Designing a minibinder for a Clostridium C40 family peptidase

The target is a C40 family peptidase from Clostridium, or possibly one domain of it.

Target sequence: MTSDNIIAYASGFLGTRYVWGGTSPDPGFDCSGFVQYVYEHFGVHIGRTTYDQIKDGTEVSLDKLKPGDLVFFGTKQDPHHVGMYIGFGAYIHAPHTGDFIKVSPLNRSDYLTARRVM

Starting minibinder: DDDDDISDKAIKRFDEIEDAYDRLVDLAMKSAKDKDEKIRSVKKITRFFTQVLYIFFDGMDPDVKRRFAAKFKRILKKMKKFFDKIIDKLED

Predicted structure:
């Protein structure tokens, strides 16, 4: 299993609807459900919520990010969003209600930390 | 010095995006079970990397954008040509 395999699989979900509490492509995903679903496909088990996922794997500094790493946003007390780093200063995520899984630049002011789970 | 450094980083980033696109298309072609899955996967990967390329280019300062507009357009055209070639082969 390589980061290329994980990124290729994740990319297949572009345009899938964000659904609060969602854990599957039908009806859709929330942010933590999306990354959990992707990693589950490769036999990697991570928590259901951002609060659980921020404790999974090993912490990774921003300058050592690799494709596949989970990136978290918010505060230590409230890590309210997660996505998957894809390289190139970008991440793939399920953003919020009313939107769809998409690629966004990793330039948010609320960047918190990253975790490597594979 | 700064202009050279910015140009080198932009060139490297464009090269990395091109290389990743080629690798993921190759992976999809090798791992897909049939022609329809190959076509679907290559379409999704091409859409994915088109978004990545736009995010990278749109994030550049206006001066850098002007310098790299031709390279950006060439990579988009190369991706489209490569995609069309693959789809044509699969539909034969």
């Amino acid at each position: 299993m390589t980061s290329d395999n994980i990124i290729a699989y994740a990319s297949g979900f572009l345009g899938t609807r964000y659904v609060w509490g969602g854990t599957s492509p039908d009806p859709g995903f929330d942010c933590s459900g999306f990354v959990q679903y992707v990693y589950e496909h490769f036999g990697v088990h991570i928590g259901r919520t951002t609060y659980d996922q921020i404790k999974d794997g090993t912490e990774v500094s921003l300058d050592k990010l690799k494709p596949g790493d989970l990136v978290f946003f918010g505060t230590k007390q409230d890590p309210h969003h997660v996505g998957m780093y894809i390289g190139f200063g970008a991440y793939i995520h399920a953003p919020h209600t009313g939107d769809f899984i998409k690629v966004s630049p990793l330039n948010r002011s609320d960047y918190l930390t990253a975790r490597r789970v594979m | 010095d700064d202009d050279d450094d910015i140009s080198d980083k932009a060139i490297k980033r464009f090269d990395e995006i091109e290389d990743a696109y080629d690798r993921l298309v190759d992976l999809a072609m090798k791992s897909a079970k049939d022609k329809d899955e190959k076509i679907r996967s290559v379409k999704k990967i091409t859409r994915f990397f088109t978004q990545v390329l736009y995010i990278f280019f749109d994030g550049m300062d206006p001066d850098v954008k002007r310098r790299f507009a031709a390279k950006f357009k060439r990579i988009l055209k190369k991706m489209k040509k490569f995609f069309d070639k693959i789809i044509d082969k699969l539909e034969d």

Every structure and binding outcome here is a computed prediction, and none has been measured in an experiment.

1. A quick check on L27A: is it a predicted gain, a loss or a wash? Result: A loss. In the starting design, our first baseline, the binder's Leu27 lies on helix 1 against the target's Asp4 and Asn5. With alanine there, the model cannot place the binder reliably. Leucine's longer side chain probably covers a stretch of target helix that a lone methyl group cannot reach. The baseline stays.

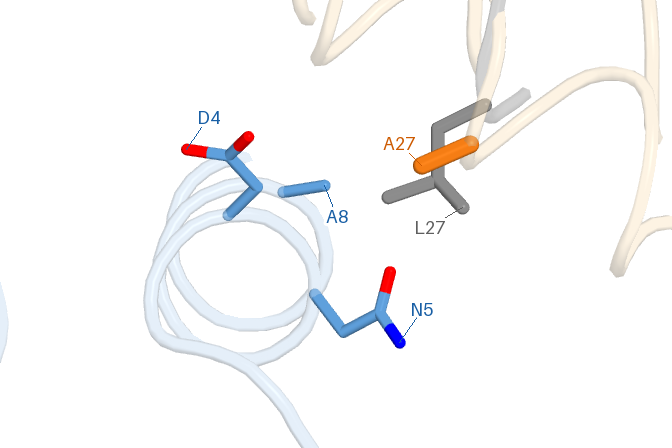
L27A beside the target's Asp4, Asn5 and Ala8, with the old side chain in gray, the new one in orange and target residues in blue. Here and below, any dashes link polar atoms that lie close in one sampled model; some don't hold up in repeat predictions, and the text doesn't count them.

2. Is the binder improved by R23K/I45R/Q51F? Result: It appears not; predicted binding worsens. In the baseline, the binder's Arg23 forms a salt bridge with the target's Asp4. On binder helix 2, Ile45 grazes the target's Ser11, and Gln51 brushes its Leu14, Lys102 and Val103. The variant has no dependable placement. Lysine may bridge less well, or the new arginine or phenylalanine may crowd the interface, but this step cannot separate them. None is kept.

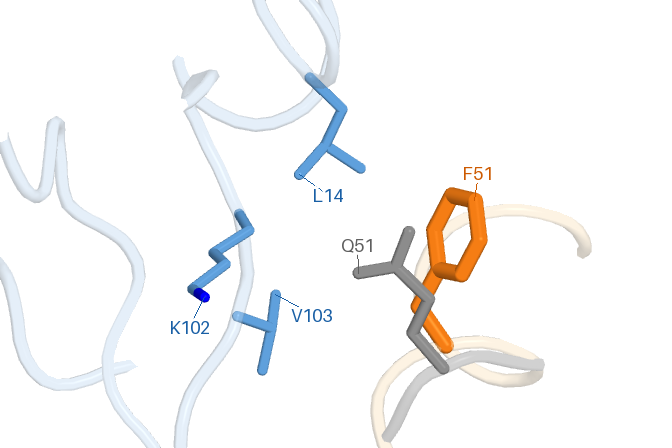
Q51F with the target's Leu14, Lys102 and Val103.

3. Is the F48L variant an improvement or a regression relative to the baseline? Result: A large predicted improvement. The binder's Phe48, on helix 2, sits against the target's Ile7, Ser11, Leu14, Ile86 and Val103, a mostly nonpolar patch. Leucine keeps Ser11, Leu14 and Ile86 and gives up the others. Meanwhile, the binder's Val52 gains the target's Ile86, and its Ile55 gains the target's Ala90. A smaller side chain that is still hydrophobic seems to let the rest of the helix settle closer. F48L joins the baseline.

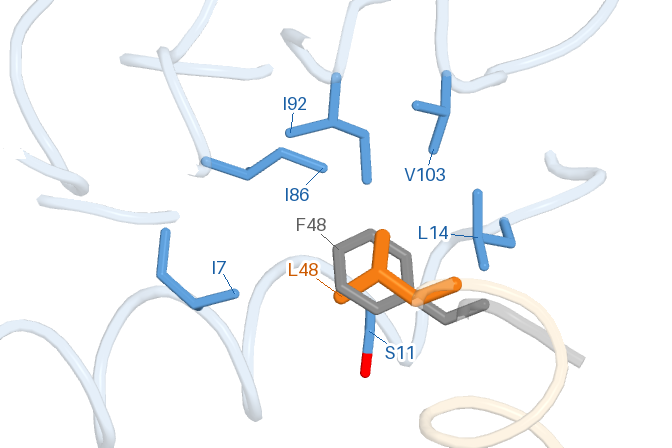
F48L among the target's Ile7, Ser11, Leu14, Ile86, Ile92 and Val103.

4. Would L48Q hurt how the binder holds the target? Result: Yes, it is predicted to hurt badly. The binder's Leu48 nestles against the target's Ser11, Leu14 and Ile86, and with glutamine the model finds no convincing arrangement. The side chains are similar in size, so polarity is the likely cause: burying an amide costs its hydrogen bonds to water, and a greasy patch offers little in return. Leu48 stays.

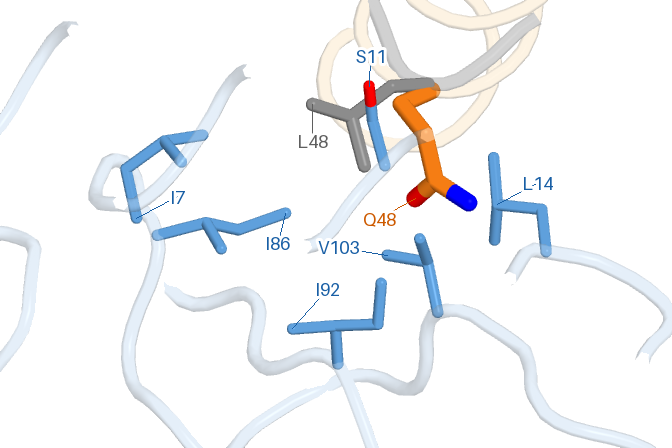
L48Q laid onto the baseline's pose, with the target's Ile7, Ser11, Leu14, Ile86, Ile92 and Val103.

5. Does E16V/L24V/L27E leave the binder better or worse off? Result: Far worse, by prediction. All three positions lie on binder helix 1. Glu16 rests on the target's Phe88, Leu24 on its Asp4, Ile7 and Ala8, and Leu27 on its Asp4 and Asn5. The variant's position on the target is uncertain. Valine shortens the reach at 24, glutamate at 27 could repel the target's Asp4, and valines suit a helix less well than the residues they replace. Any of these may contribute, and the baseline is unchanged.

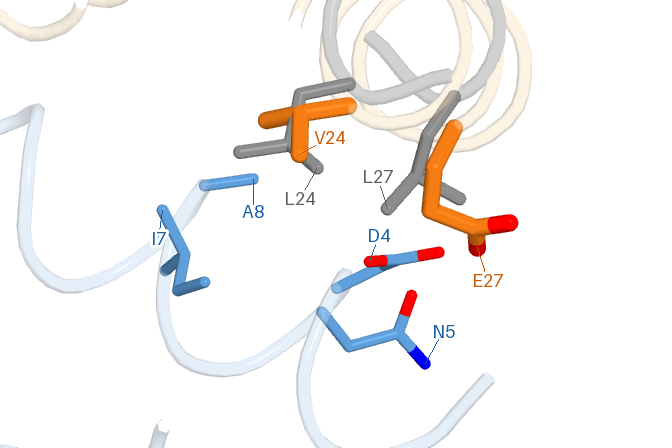
L24V and L27E facing the target's Asp4, Asn5, Ile7 and Ala8.

6. In short, what is the expected effect of I17R? Result: It is expected to diminish binding greatly. The binder's Ile17, on helix 1, is one of several side chains gathered around the target's Phe88. With arginine, no trustworthy complex emerges. A long, charged side chain is probably a poor substitute for a compact hydrocarbon in this snug spot beside the ring. Ile17 stays.

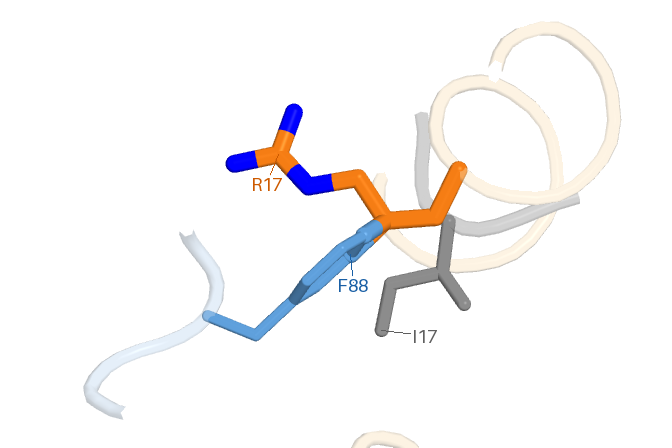
I17R next to the target's Phe88.

7. Gain, loss or wash for R47E? Result: A predicted gain. The binder's Arg47, on helix 2, leans on the target's Leu14, and glutamate does the same. The only new contact is on helix 1, where the binder's Arg23 now also lies snugly against the target's Asp4. Reversing a charge may alter the wider electrostatics or the seating of the helices, but the contacts do not really explain the gain. R47E is carried forward alongside F48L.

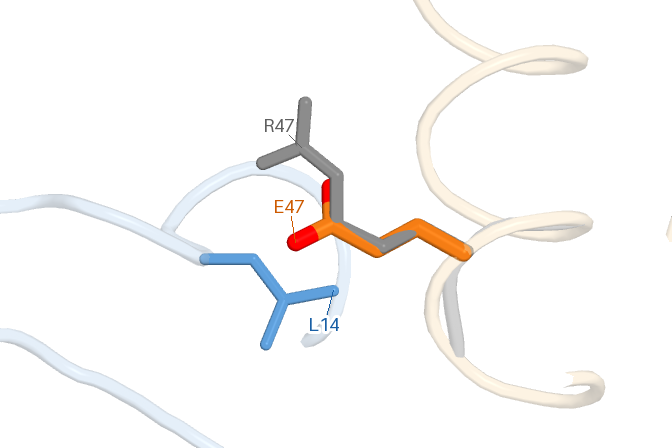
R47E next to the target's Leu14.

8. Does I55V/F56V/G59Q improve the binder? Result: It appears so; predicted binding strengthens. These positions lie toward the end of binder helix 2. Valine at 55 keeps isoleucine's contacts with the target's Val103, Ser104 and Pro105 but lets go of Ala90. Position 56 only skims the target's Phe88, before and after. Gly59 has no lasting contact, whereas glutamine reaches the target's Pro105 and generally suits a helix better. The credit cannot be divided here, and all three mutations enter the baseline.

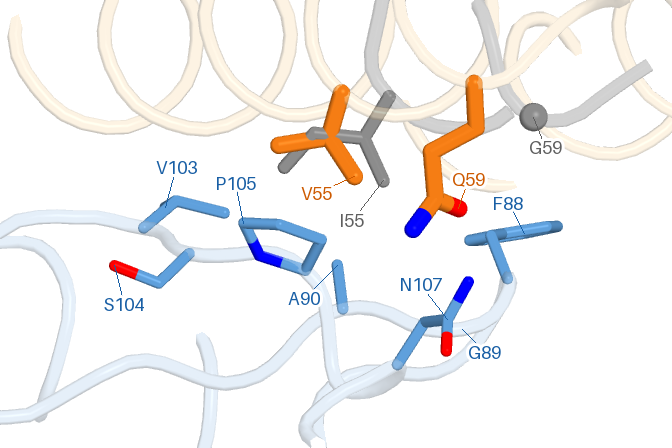
I55V and G59Q with the target's Phe88, Gly89, Ala90, Val103, Ser104, Pro105 and Asn107.

9. Is S31M an improvement or a regression? Result: Neither; it is predicted to perform on par with the baseline. Neither serine nor methionine at this position on binder helix 1 makes a consistent contact with the target. The binder's Leu24 loses touch with the target's Ala8, at no evident cost. Added hydrophobic bulk seems to earn nothing when it has no surface to rest on. Ser31 stays.

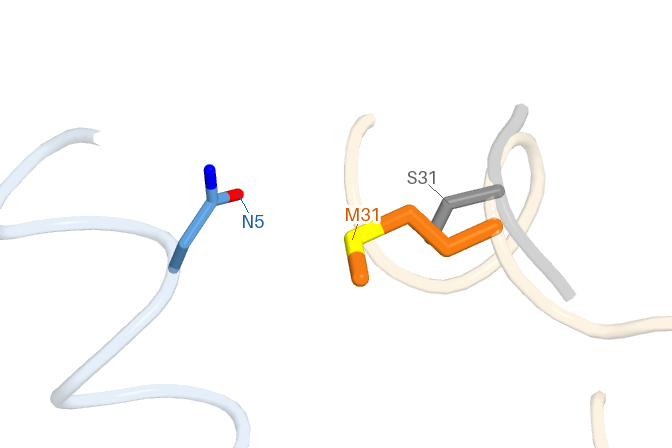
S31M and the target's Asn5.

10. Would K44L/V55L/V56K hurt the binder's grip? Result: Yes, severely, according to the prediction. On binder helix 2, Lys44 lies along the target's Ser11 and Gly12 and hydrogen bonds to the backbone of its Leu14. Val55 meets the target's Val103, Ser104 and Pro105, while Val56 is at the fringe of its Phe88. The model cannot settle on a placement for the variant. A leucine side chain cannot make Lys44's hydrogen bond, leucine at 55 changes the shape, and lysine at 56 brings charge near the ring. Which matters most is unknown, and none is adopted.

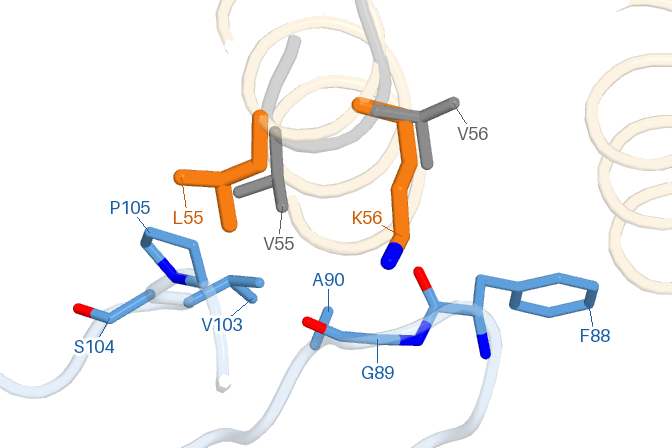
V55L and V56K laid onto the baseline's pose, with the target's Phe88, Gly89, Ala90, Val103, Ser104 and Pro105.

11. Does E16Q leave binding better or worse? Result: Neither; predicted binding looks about equal. At position 16 of binder helix 1, glutamate and glutamine both rest against the target's Phe88. They have nearly the same shape, which suggests that this contact uses the body of the side chain and has little need of its charge. The baseline keeps Glu16.

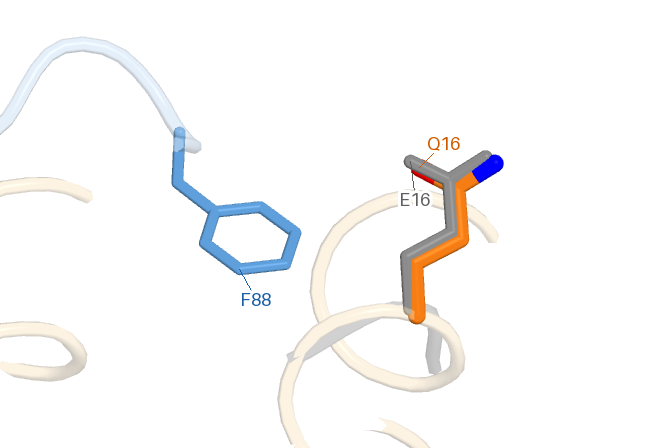
E16Q beside the target's Phe88.

12. What effect should we expect from L48Q on the present baseline? Result: It is expected to diminish binding sharply. The binder's Leu48 still sits against the target's Ser11, Leu14 and Ile86, and glutamine again leaves the complex poorly defined. The mutations adopted since step 4 do not rescue it, which strengthens the inference that this patch needs a nonpolar partner. Leu48 remains.

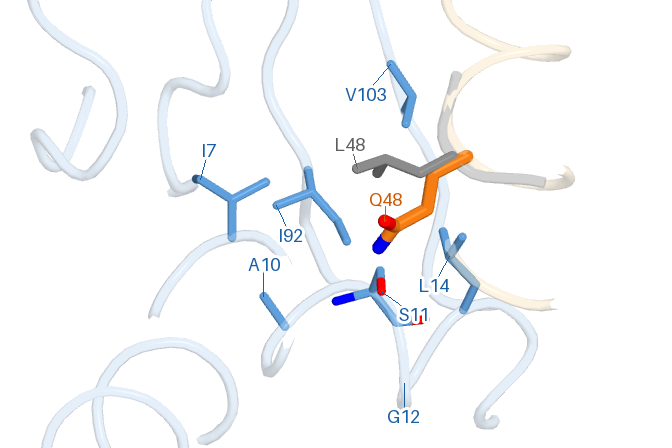
L48Q laid onto the baseline's pose, with the target's Ile7, Ala10, Ser11, Gly12, Leu14, Ile92 and Val103.

13. Now I17E: gain, loss or wash? Result: A predicted loss. Glutamate at binder position 17 still touches the target's Phe88, as isoleucine does, and the binder's Val55 picks up the target's Ala90. Touching is evidently not enough. A carboxylate is costly to shield from water and poorly matched to an aromatic face, which may explain the decline. With step 6, both signs of charge have fared worse here, and Ile17 stays.

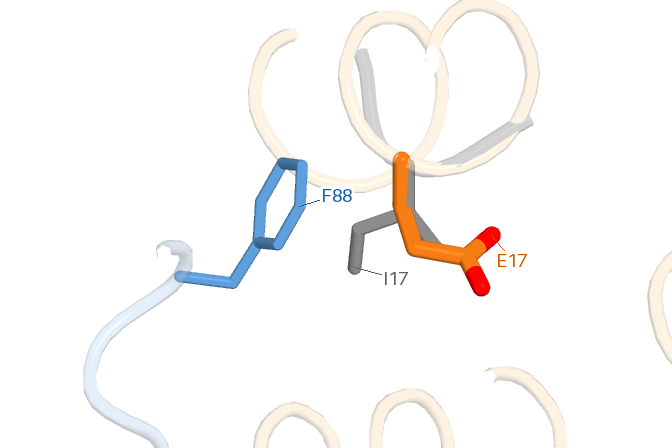
I17E beside the target's Phe88.

14. Is the binder improved by I17Y? Result: It appears not; binding is predicted to weaken. Tyrosine retains the contact between binder position 17 and the target's Phe88, so the contacts alone do not show why. Pairing aromatic rings can be favorable, but this one may be too bulky, or its hydroxyl too polar, for the space that isoleucine fills. The baseline stands.

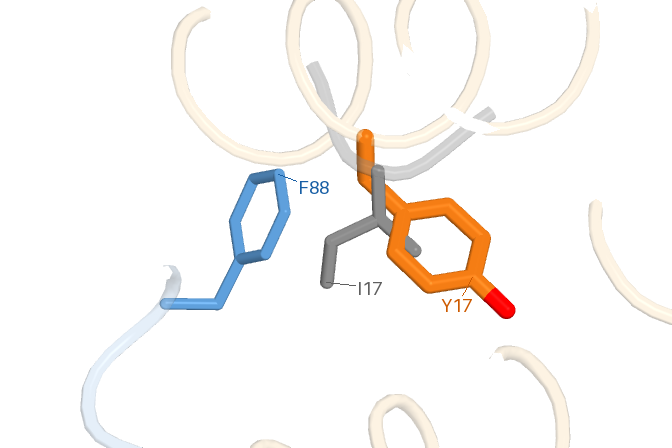
I17Y with the target's Phe88.

15. Is S7D/A20L/L27A an improvement or a regression? Result: A predicted regression. On binder helix 1, position 7 stays clear of the target either way, and leucine at 20 meets the target's Phe88 as alanine does. Alanine at 27 loses the target's Asp4 and only brushes Asn5. On helix 2, the binder's Leu48 loses the target's Ile86, while Val55 gains its Ala90. The weakened contact at 27 agrees with step 1, but the bulkier residue at 20 could also be shifting the binder. None is kept.

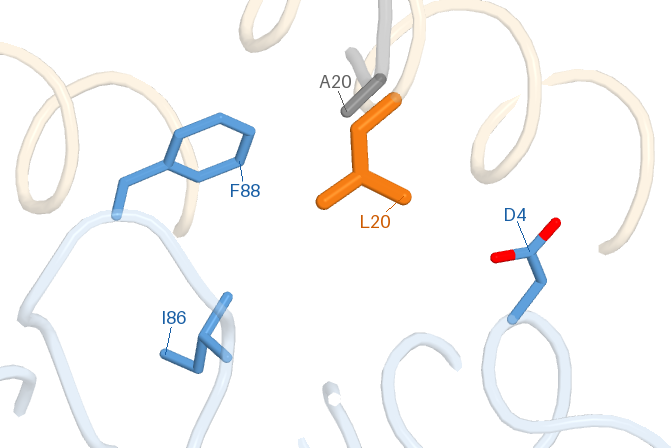
A20L with the target's Asp4, Ile86 and Phe88.

16. Would Q59S hurt binding? Result: No, it is predicted to have no real effect. The binder's Gln59, on helix 2, touches the target's Pro105, while the shorter serine makes no persistent contact. That contact therefore looks dispensable, and is unlikely by itself to explain the gain in step 8. The baseline keeps Gln59.

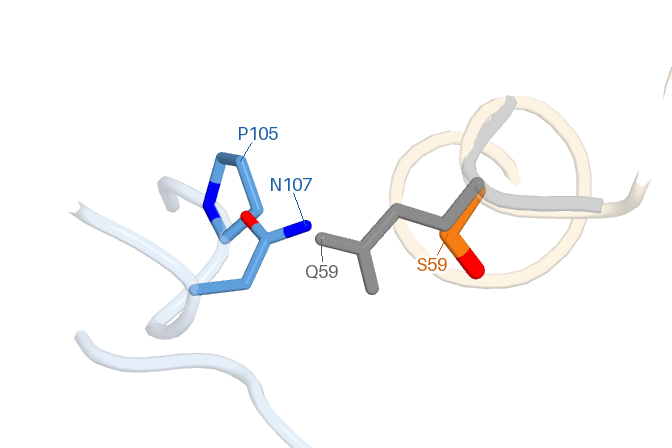
Q59S near the target's Pro105 and Asn107.

17. Does I17V leave the binder better or worse off? Result: Neither; modelled binding is about the same. Valine at binder position 17 keeps the contact with the target's Phe88, and the binder's Val55 adds the target's Ala90. Valine is branched and nonpolar like isoleucine, only a carbon smaller. Set against arginine, glutamate and tyrosine, it suggests that this position wants a compact aliphatic side chain. Ile17 is retained.

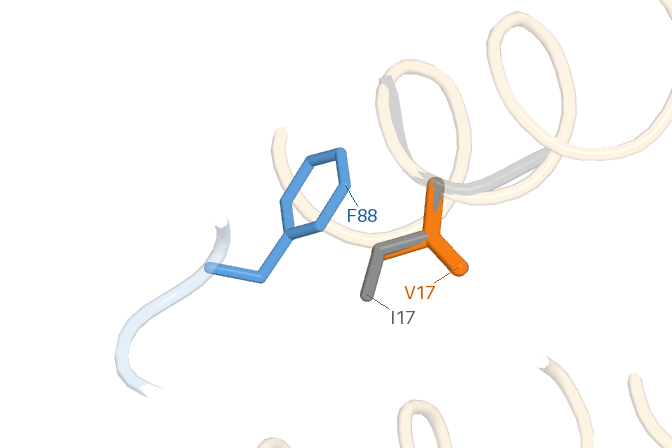
I17V against the target's Phe88.

18. What is the expected effect of R13L/E16A/R23S? Result: It is expected to diminish binding. On binder helix 1, position 13 only grazes the target's Phe88 as either arginine or leucine, and alanine at 16 reduces a firm contact with that ring to a glancing one. Serine at 23 hydrogen bonds to the target's Asp4, but gives up arginine's salt bridge and close packing. The losses at 16 and 23 are both plausible causes, and neither is isolated. The baseline is unchanged.

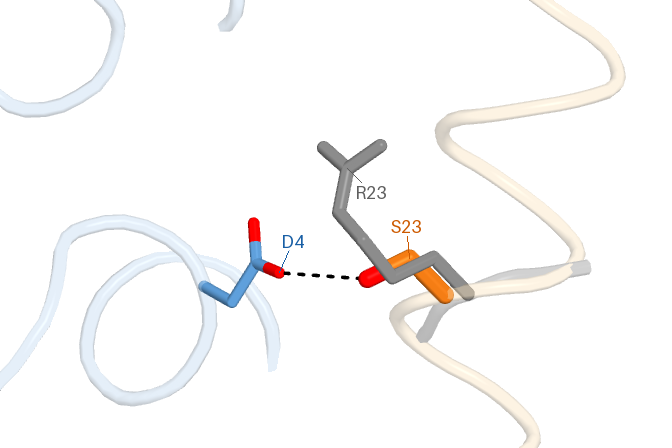
R23S facing the target's Asp4.

The best design overall is the baseline from step 8, carrying R47E/F48L/I55V/F56V/G59Q. It is predicted to bind far better than the starting design, and its interface is modelled with confidence.

Final minibinder: DDDDDISDKAIKRFDEIEDAYDRLVDLAMKSAKDKDEKIRSVKKITELFTQVLYVVFDQMDPDVKRRFAAKFKRILKKMKKFFDKIIDKLED

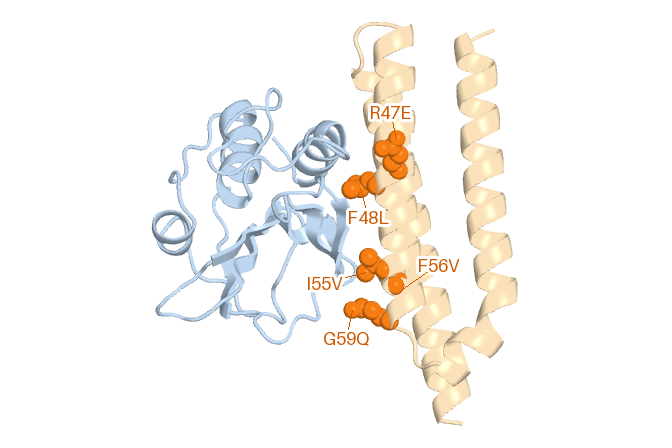
The whole final complex, with the target in pale blue, the binder in pale orange and side chains that differ from the start as orange spheres.

What does this target want from a binder? The predictions favor a nonpolar core of moderately sized side chains. At binder position 48, against the target's Ser11, Leu14 and Ile86, leucine does far better than phenylalanine or glutamine. The target's Phe88 is surrounded by the binder's Glu16, Ile17, Ala20 and Val52. There, position 17 favors isoleucine or valine, while 16 accepts glutamate or glutamine.

Along the target's first helix, the predictions favor keeping the binder's Leu27. The best design also keeps Leu24, the Arg23 salt bridge to the target's Asp4, and the Lys44 hydrogen bond to the backbone of the target's Leu14, although those three are changed only in combinations. The binder's Gln51 hydrogen bonds to the backbone of the target's Val103, and Val55 covers the target's Val103 to Pro105. Glutamate is favored over arginine at binder position 47, for unclear reasons, and positions 31 and 59 tolerate the alternatives tried.

The predictions argue against a polar residue or a bulky ring at binder position 48, a charge or a tyrosine at 17, and trimming Leu27 to alanine.